Antibody mutations at the interface with a hybrid cluster-associated redox disulfide protein

The starting design is an antibody Fv that sits against the hybrid cluster-associated redox disulfide protein of Hyphomicrobiales, using both its heavy (VH) and light (VL) variable domains. All structures and changes in binding described here are computed predictions, untested by experiment.

Starting design: VH: QVQLVQSGAEVKKPGASVKVSCKASGYTFTRNAMHWVRQAPGQGLEWMGRILPKRGTAKYAPRLQDRVTMTRDTSTSTVYMELSSLRSEDTAVYYCASSIGERQYWGQGTTVTVSS VL: DVVMTQSPLSLPVTLGQPASISCKSSQSLLYINGNNNLNWFQQRPGQSPRRLIYQVSKREPGVPDRFSGSGSGTDFTLKISRVEAEDVGVYYCLQDLAPLWLFGQGTRLEIK

Target sequence: MTDPCAVGPDMVLDDLMRTWPATIGVLIRYRMLCIGCPINAFHTVAEACAAHGVDEACFTADLIEAAVGGERADTG

Structure prediction before any mutation:
């Protein structure tokens, strides 16, 4: 099991979403996913926030919350 | 625990190339970007670029992009920074660094000396 | 082009007294519609850089609370409430323009 506290600015979005599928909803809410665009393989959390004008602290907190919620359901 | 361990000191002549390694342990290597920063003697810190280890995708500082190449070997959890066409002003300590969660980790540094 | 300017460049301080280091960016960090991605680093003699503060005011785990960061827009400050002998070194601000890291030129803190 991977610790959600490992979510941080240098983490690649593709790996983040594969590790914690519950974080996909957060990216959708922040409008970071485009149809047919594999942005997640080429950007870190920090890079995505900069590119989309998103508050990194808020986004990271939401990612961690989603990851923790998903991990609790899995280990339940 | 997270560790970034770099290769040993190098002495090079102008015009040569140098390749510095940084071996990562204590986290999932392919998950996080790795940055390279250098520091010339008595000078400040200069960002050189970062590599995304899973696909080997790199972005470089504009001042260096013609001379720097970053690669990785996922089987050994190691990133590499190669600087070509060395000049005396490339004499510096070279560091790798990565942020994992709310902590940031740095390698011990690799001294590269370019002597004319 | 964004430039990070620190002042002072040299800061002699008496043990136990406060210290304050300024970092100014040539353009507002909030203009890029998001975060203040301003960080502070300490580099002790002969050691690798160590991040102290990220996102303007958040301390990295293990950093003493005598270190605090503040500021917004173009003006940022690192404060040390009571300087200790172990605080000797060079302090750098960093603006993270992901992926680009822009360092200030450094402030050398010395005990006088």

Numbering is sequential along each chain. Binder residues carry VH or VL, and residues without either belong to the target.

VH gathers around the target loop from P9 to V12. VH A33, VH H35 and VH S99 hydrogen-bond to D10, while VH R31 and VH G101 pair backbone to backbone with V12 and A6, respectively. VH R50 forms a salt bridge with E47, as VH K54 does with D14 and D15. VL lies against A46, E47 and the stretch from D55 to A57. Each trial mutates the parent sequence, meaning the best design so far, and is compared with it.

1. VL D96, in CDR-L3, has no lasting contact with the target, so what does VL D96R do? Predicted affinity is much higher, and the mutation joins the parent sequence. The arginine rests against P9 and forms a salt bridge with E56. The likely reason is that a long, positive side chain complements this acidic surface where a short, negative one cannot.

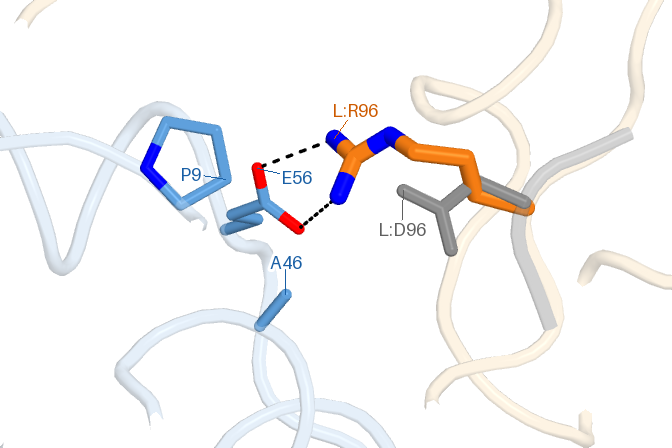
VL D96R with P9, A46 and E56, showing the old side chain in gray, the new one in orange and target residues in blue. Only one of the repeated predictions is pictured each time, with dashes for its possible hydrogen bonds; the text goes by what most predictions agree on, which may be fewer bonds.

2. VL N37, in CDR-L1, now only grazes E56. How does VL N37S fare? Predicted affinity is about the same, and the parent sequence stands. Serine makes no stable contact; elsewhere, VL N36 meets A57 and VH R31 loses touch with T19. The asparagine's faint contact probably contributes little.

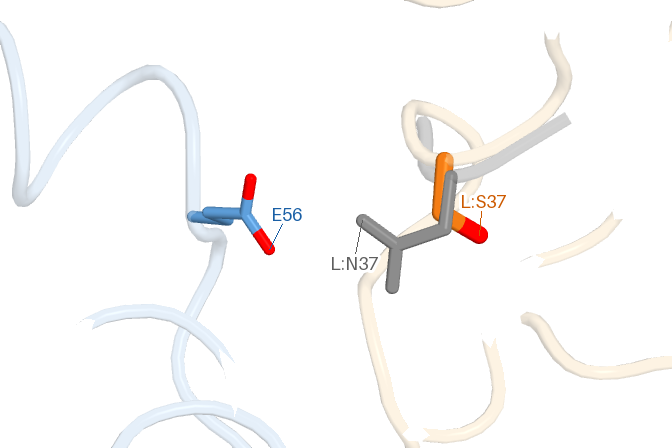
VL N37S with the target's E56.

3. What happens when VH R50K changes the CDR-H2 arginine that forms a salt bridge with E47? Predicted affinity is much lower, so arginine stays. Lysine still forms the bridge and lies against E47, so the contacts do not explain the loss. Arginine's longer reach and flat guanidinium group may provide a geometry that lysine cannot match.

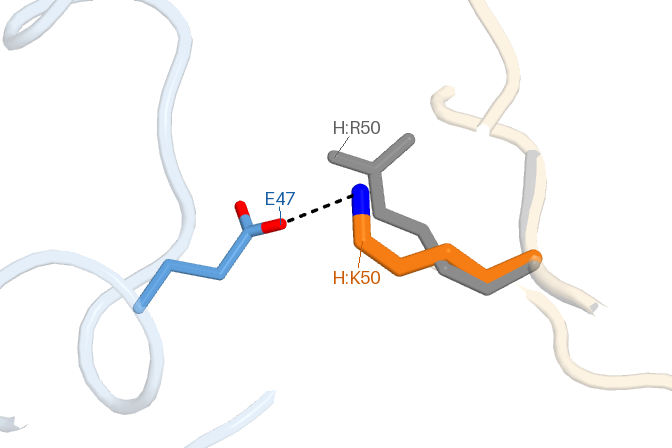
VH R50K with the target's E47.

4. VH G101, in CDR-H3, shares a backbone hydrogen bond with A6, in a target helix. What follows from VH G101N? The result is lower predicted affinity, and glycine is retained. Asparagine merely brushes C5 and A6, the backbone bond is gone, and VH R31 loses its contacts with T19. A side chain here may disturb the loop shape that brings the backbones together.

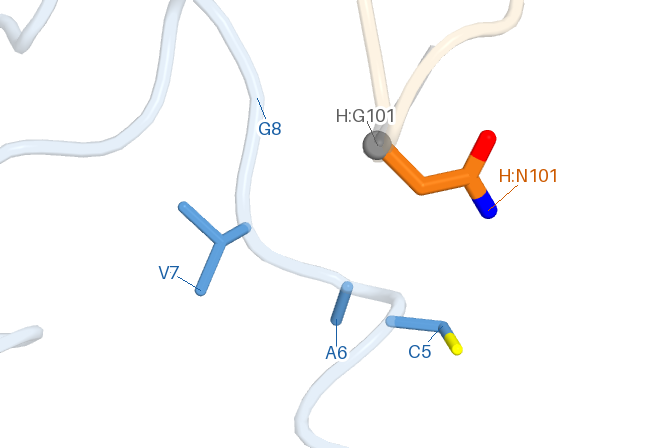
VH G101N with the target's C5, A6, V7 and G8.

5. How does VH G101R compare with the same glycine and its backbone bond to A6? Predicted affinity is again lower, and the mutation is dropped. Arginine lies against C5 and A6 without making that bond, and VH R31 no longer packs against T19. Both replacements lose the backbone pairing, which suggests that it depends on glycine's small size or flexibility.

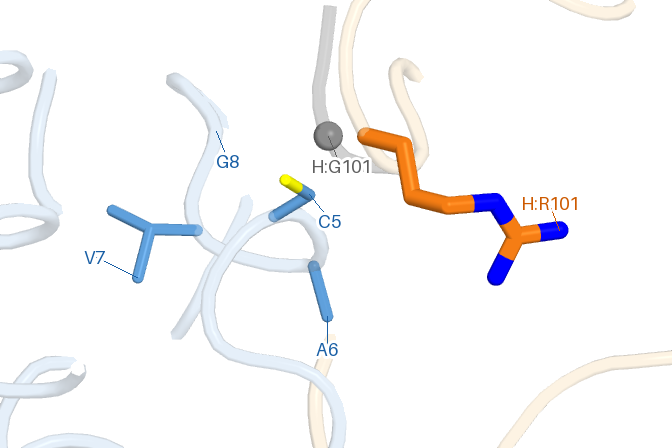
VH G101R with the target's C5, A6, V7 and G8.

6. VH R55, in CDR-H2, leans on the loop residue F42. What is the effect of VH R55I? Predicted affinity hardly moves, and the parent sequence is kept. Isoleucine also contacts F42, while VH R31 loses its packing against T19. The contact with F42 apparently needs no charge, since either side chain can supply it.

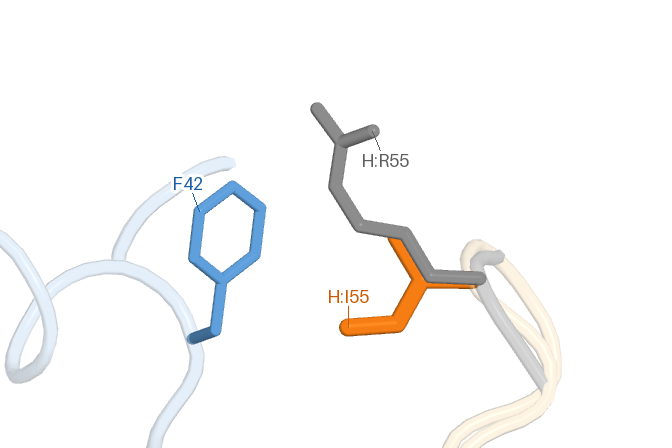
VH R55I with the target's F42.

7. VL R96 touches P9 and pairs with E56, so what comes of VL R96Y? Much lower predicted affinity follows, and arginine remains. Tyrosine sits against P9 and A46 and hydrogen-bonds to D10, but the salt bridge is lost. With both aspartate and tyrosine far behind arginine, a positive charge that reaches E56 seems to matter more than filling the space.

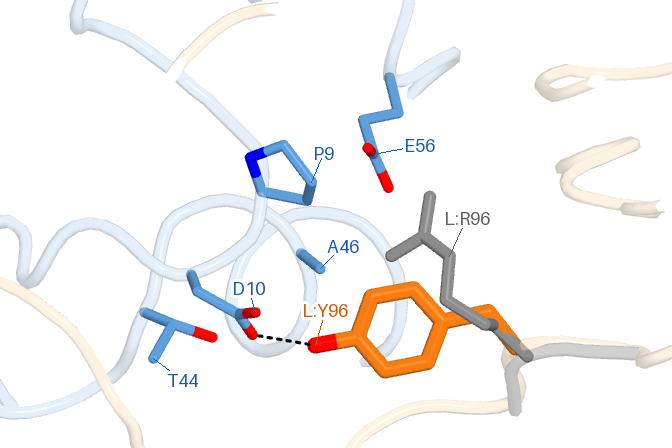
VL R96Y with the target's P9, D10, T44, A46 and E56.

8. In the parent sequence, VL N36 of CDR-L1 hydrogen-bonds to D55. Does VL N36L make a difference? Predicted affinity is essentially unchanged, and leucine is not adopted. It finds no regular partner on the target, and the hydrogen bond from VH R31 to T19 also disappears. The bond to D55 may be worth little because water can satisfy the same groups.

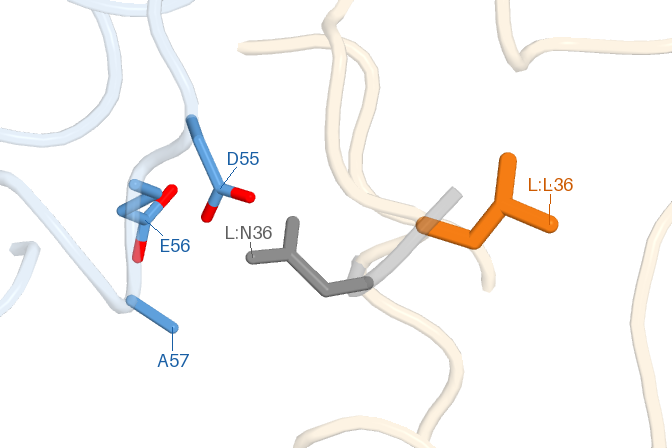
VL N36L with the target's D55, E56 and A57.

9. VH R31, in CDR-H1, pairs with the V12 backbone, rests on D15 and T19, and hydrogen-bonds to T19. What does VH R31F bring? Predicted affinity is higher, and the mutation is carried forward. Phenylalanine keeps the V12 bond and the D15 contact, and exchanges T19 for M11. An aromatic ring against nonpolar methionine plausibly accounts for the gain, which comes even though VH R55 now sits near the similarly charged R18.

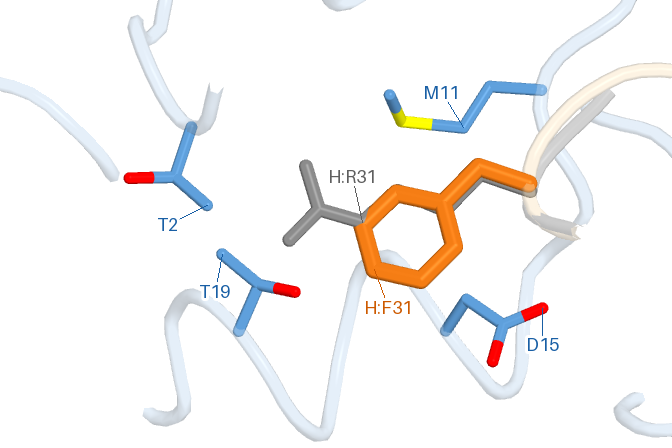
VH R31F with the target's T2, M11, D15 and T19.

10. VL Y31, in CDR-L1, covers the loop residues G53 and V54. Where does VL Y31T leave the design? Predicted affinity stays roughly level, so tyrosine is kept. Threonine has no settled contact; elsewhere, VH L52 parts from F42 and VH R55 from R18. The ring's contact with this loop appears dispensable.

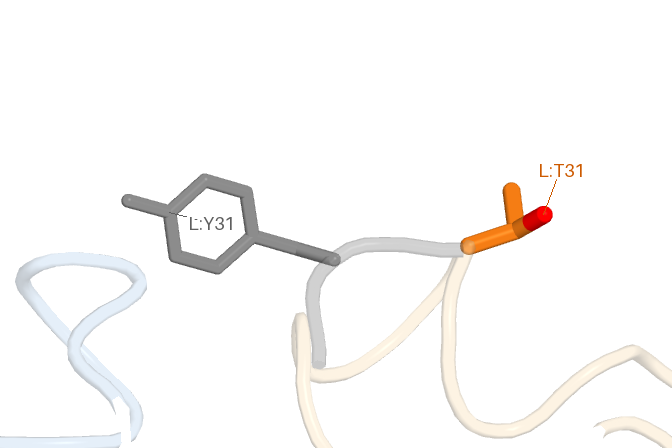
VL Y31T, with the old binder laid onto the new pose and no target residue close enough to draw.

11. What about VH Y27I, at a CDR-H1 tyrosine with no consistent target contact? There is no appreciable change in predicted affinity, and the parent sequence stands. Isoleucine does not engage the target either, and VH L52 and VH R55 again part from F42 and R18. This position probably has little direct role at the interface.

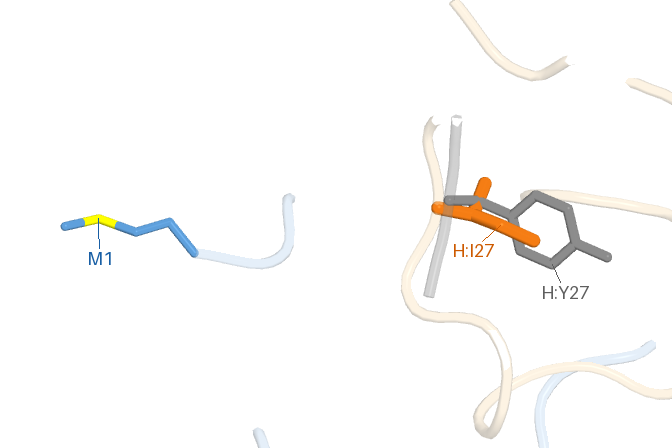
VH Y27I with the target's M1.

12. VH L52, in CDR-H2, nestles against V12 and F42. How does VH L52F turn out? Predicted affinity is far lower, and leucine stays. Phenylalanine keeps both partners and adds H43 and T44, while VH R55 moves off R18, so the contacts alone do not account for the result. The larger, stiffer ring may crowd the site.

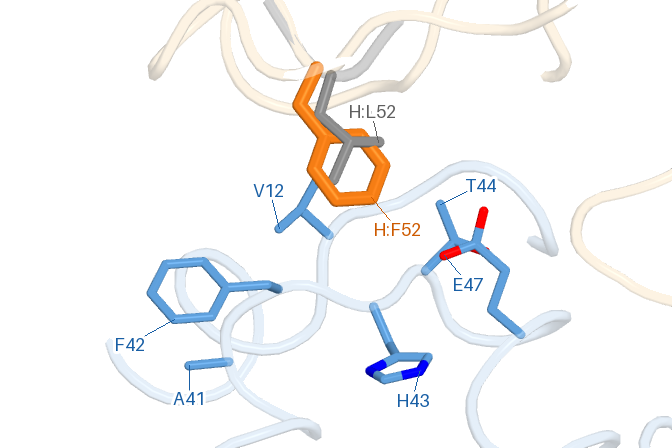
VH L52F with the target's V12, A41, F42, H43, T44 and E47.

13. In the model of the current parent sequence, VL N36 has no persistent target contact. What does VL N36R change? Predicted affinity is much as before, and the mutation is set aside. Arginine finds no stable partner despite nearby D55 and E56, and VH L52 and VH R55 separate from F42 and R18. Simply placing positive charge near acidic residues seems insufficient.

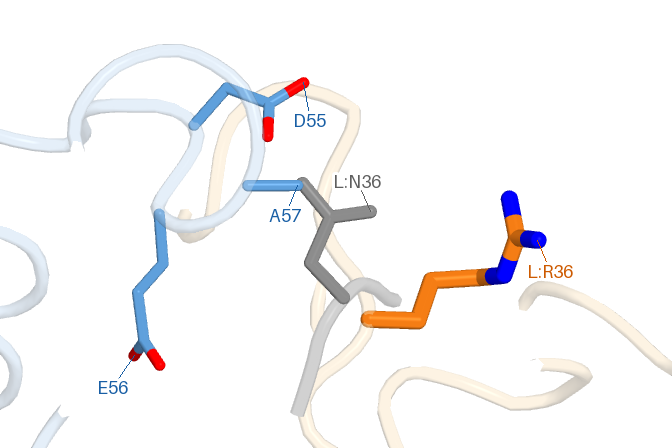
VL N36R with the target's D55, E56 and A57.

14. What if VL Y31S replaces the tyrosine lying over G53 and V54? The design has similar predicted affinity, and the parent sequence is retained. Serine loses these contacts, with the same shifts at VH L52 and VH R55 seen for threonine. Together, the two small replacements suggest that the ring adds little.

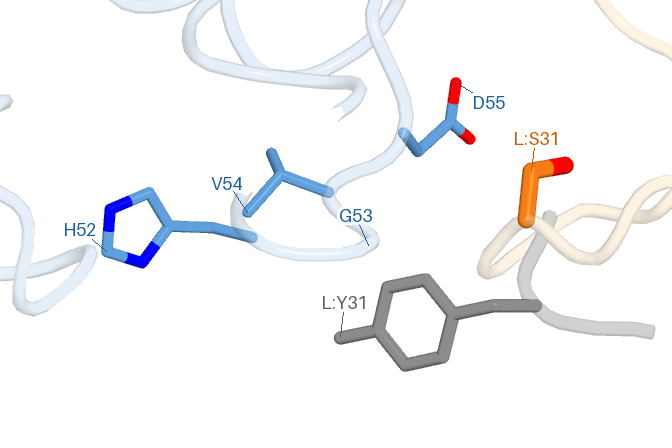
VL Y31S with the target's H52, G53, V54 and D55.

15. VH T30, in CDR-H1, just skims D15. What results from VH T30K? Predicted affinity holds about steady, and threonine remains. Lysine also only skims D15, without a salt bridge, and VH R55 is no longer near R18. The position may be too peripheral to hold a charge pair in place.

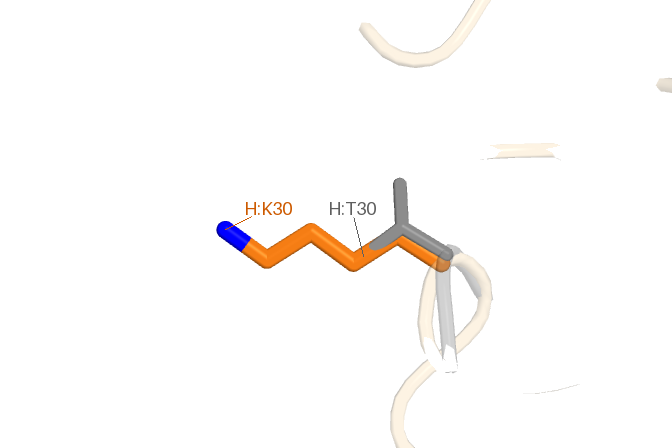
VH T30K, with no target residue close enough to draw.

16. VH I100, in CDR-H3, has only a glancing contact with A6. How does the design respond to VH I100V? Little changes in predicted affinity, so isoleucine is kept. Valine touches A6 just as lightly, while VH L52 and VH R55 draw away from F42 and R18. Isoleucine's extra carbon seems unimportant in this setting.

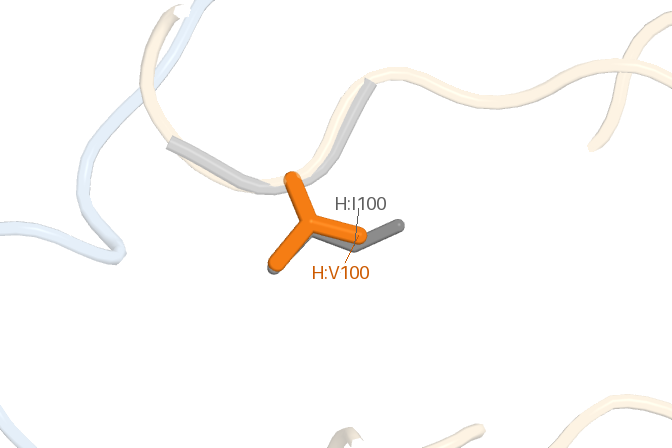
VH I100V, with no target residue near enough to show.

17. VH N32, in CDR-H1, sits against D10. What does VH N32F do? It gives higher predicted affinity and enters the parent sequence. Phenylalanine keeps the D10 contact and extends to A6 and M11. VH I100 now packs against A6, while VH L52 and VH R55 part from F42 and R18. The ring probably helps by covering the nonpolar surface of A6 and M11.

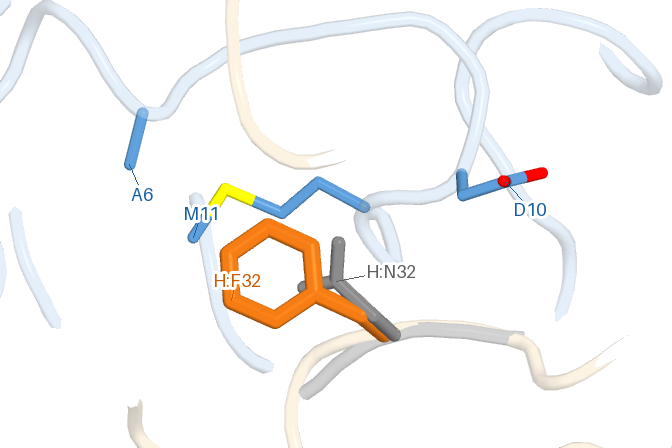
VH N32F with the target's A6, D10 and M11.

The best design overall combines VL D96R, VH R31F and VH N32F, and its predicted affinity is much higher than that of the starting design. Its interface is modelled with confidence.

Final design: VH: QVQLVQSGAEVKKPGASVKVSCKASGYTFTFFAMHWVRQAPGQGLEWMGRILPKRGTAKYAPRLQDRVTMTRDTSTSTVYMELSSLRSEDTAVYYCASSIGERQYWGQGTTVTVSS VL: DVVMTQSPLSLPVTLGQPASISCKSSQSLLYINGNNNLNWFQQRPGQSPRRLIYQVSKREPGVPDRFSGSGSGTDFTLKISRVEAEDVGVYYCLQRLAPLWLFGQGTRLEIK

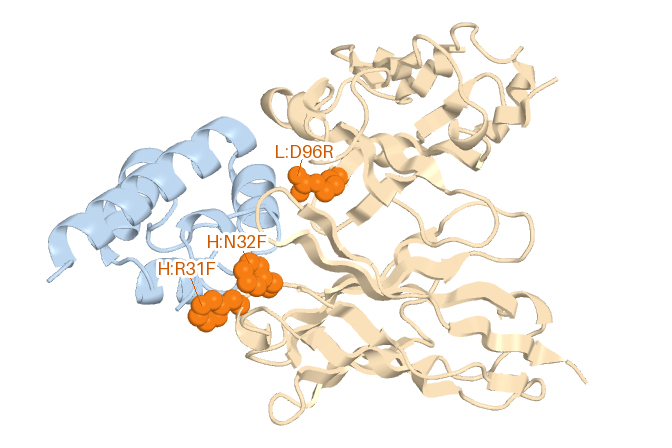
The whole final complex, with the target in pale blue, the binder in pale orange and the side chains changed by VL D96R, VH R31F and VH N32F as orange spheres.

Against this target, the predictions favor arginines that reach the helical glutamates: VL R96 for E56 and VH R50 for E47. They also favor phenylalanine at VH 31 and VH 32, where the rings meet M11 and its neighbors, along with leucine at VH 52 and glycine at VH 101 for the backbone bond to A6. The hydrogen bonds to D10 from VH A33, VH H35 and VH S99 appear in both the starting and final models, although no trial tests them.

The predictions argue against aspartate or tyrosine at VL 96, lysine at VH 50, phenylalanine at VH 52, and asparagine or arginine at VH 101. The mutations tried in CDR-L1 and at VH 27, 30, 55 and 100 make little difference. Overall, the models favor positive charges that form salt bridges and aromatic rings over the M11 patch, with no added bulk at VH 52 and the backbone pairing left intact.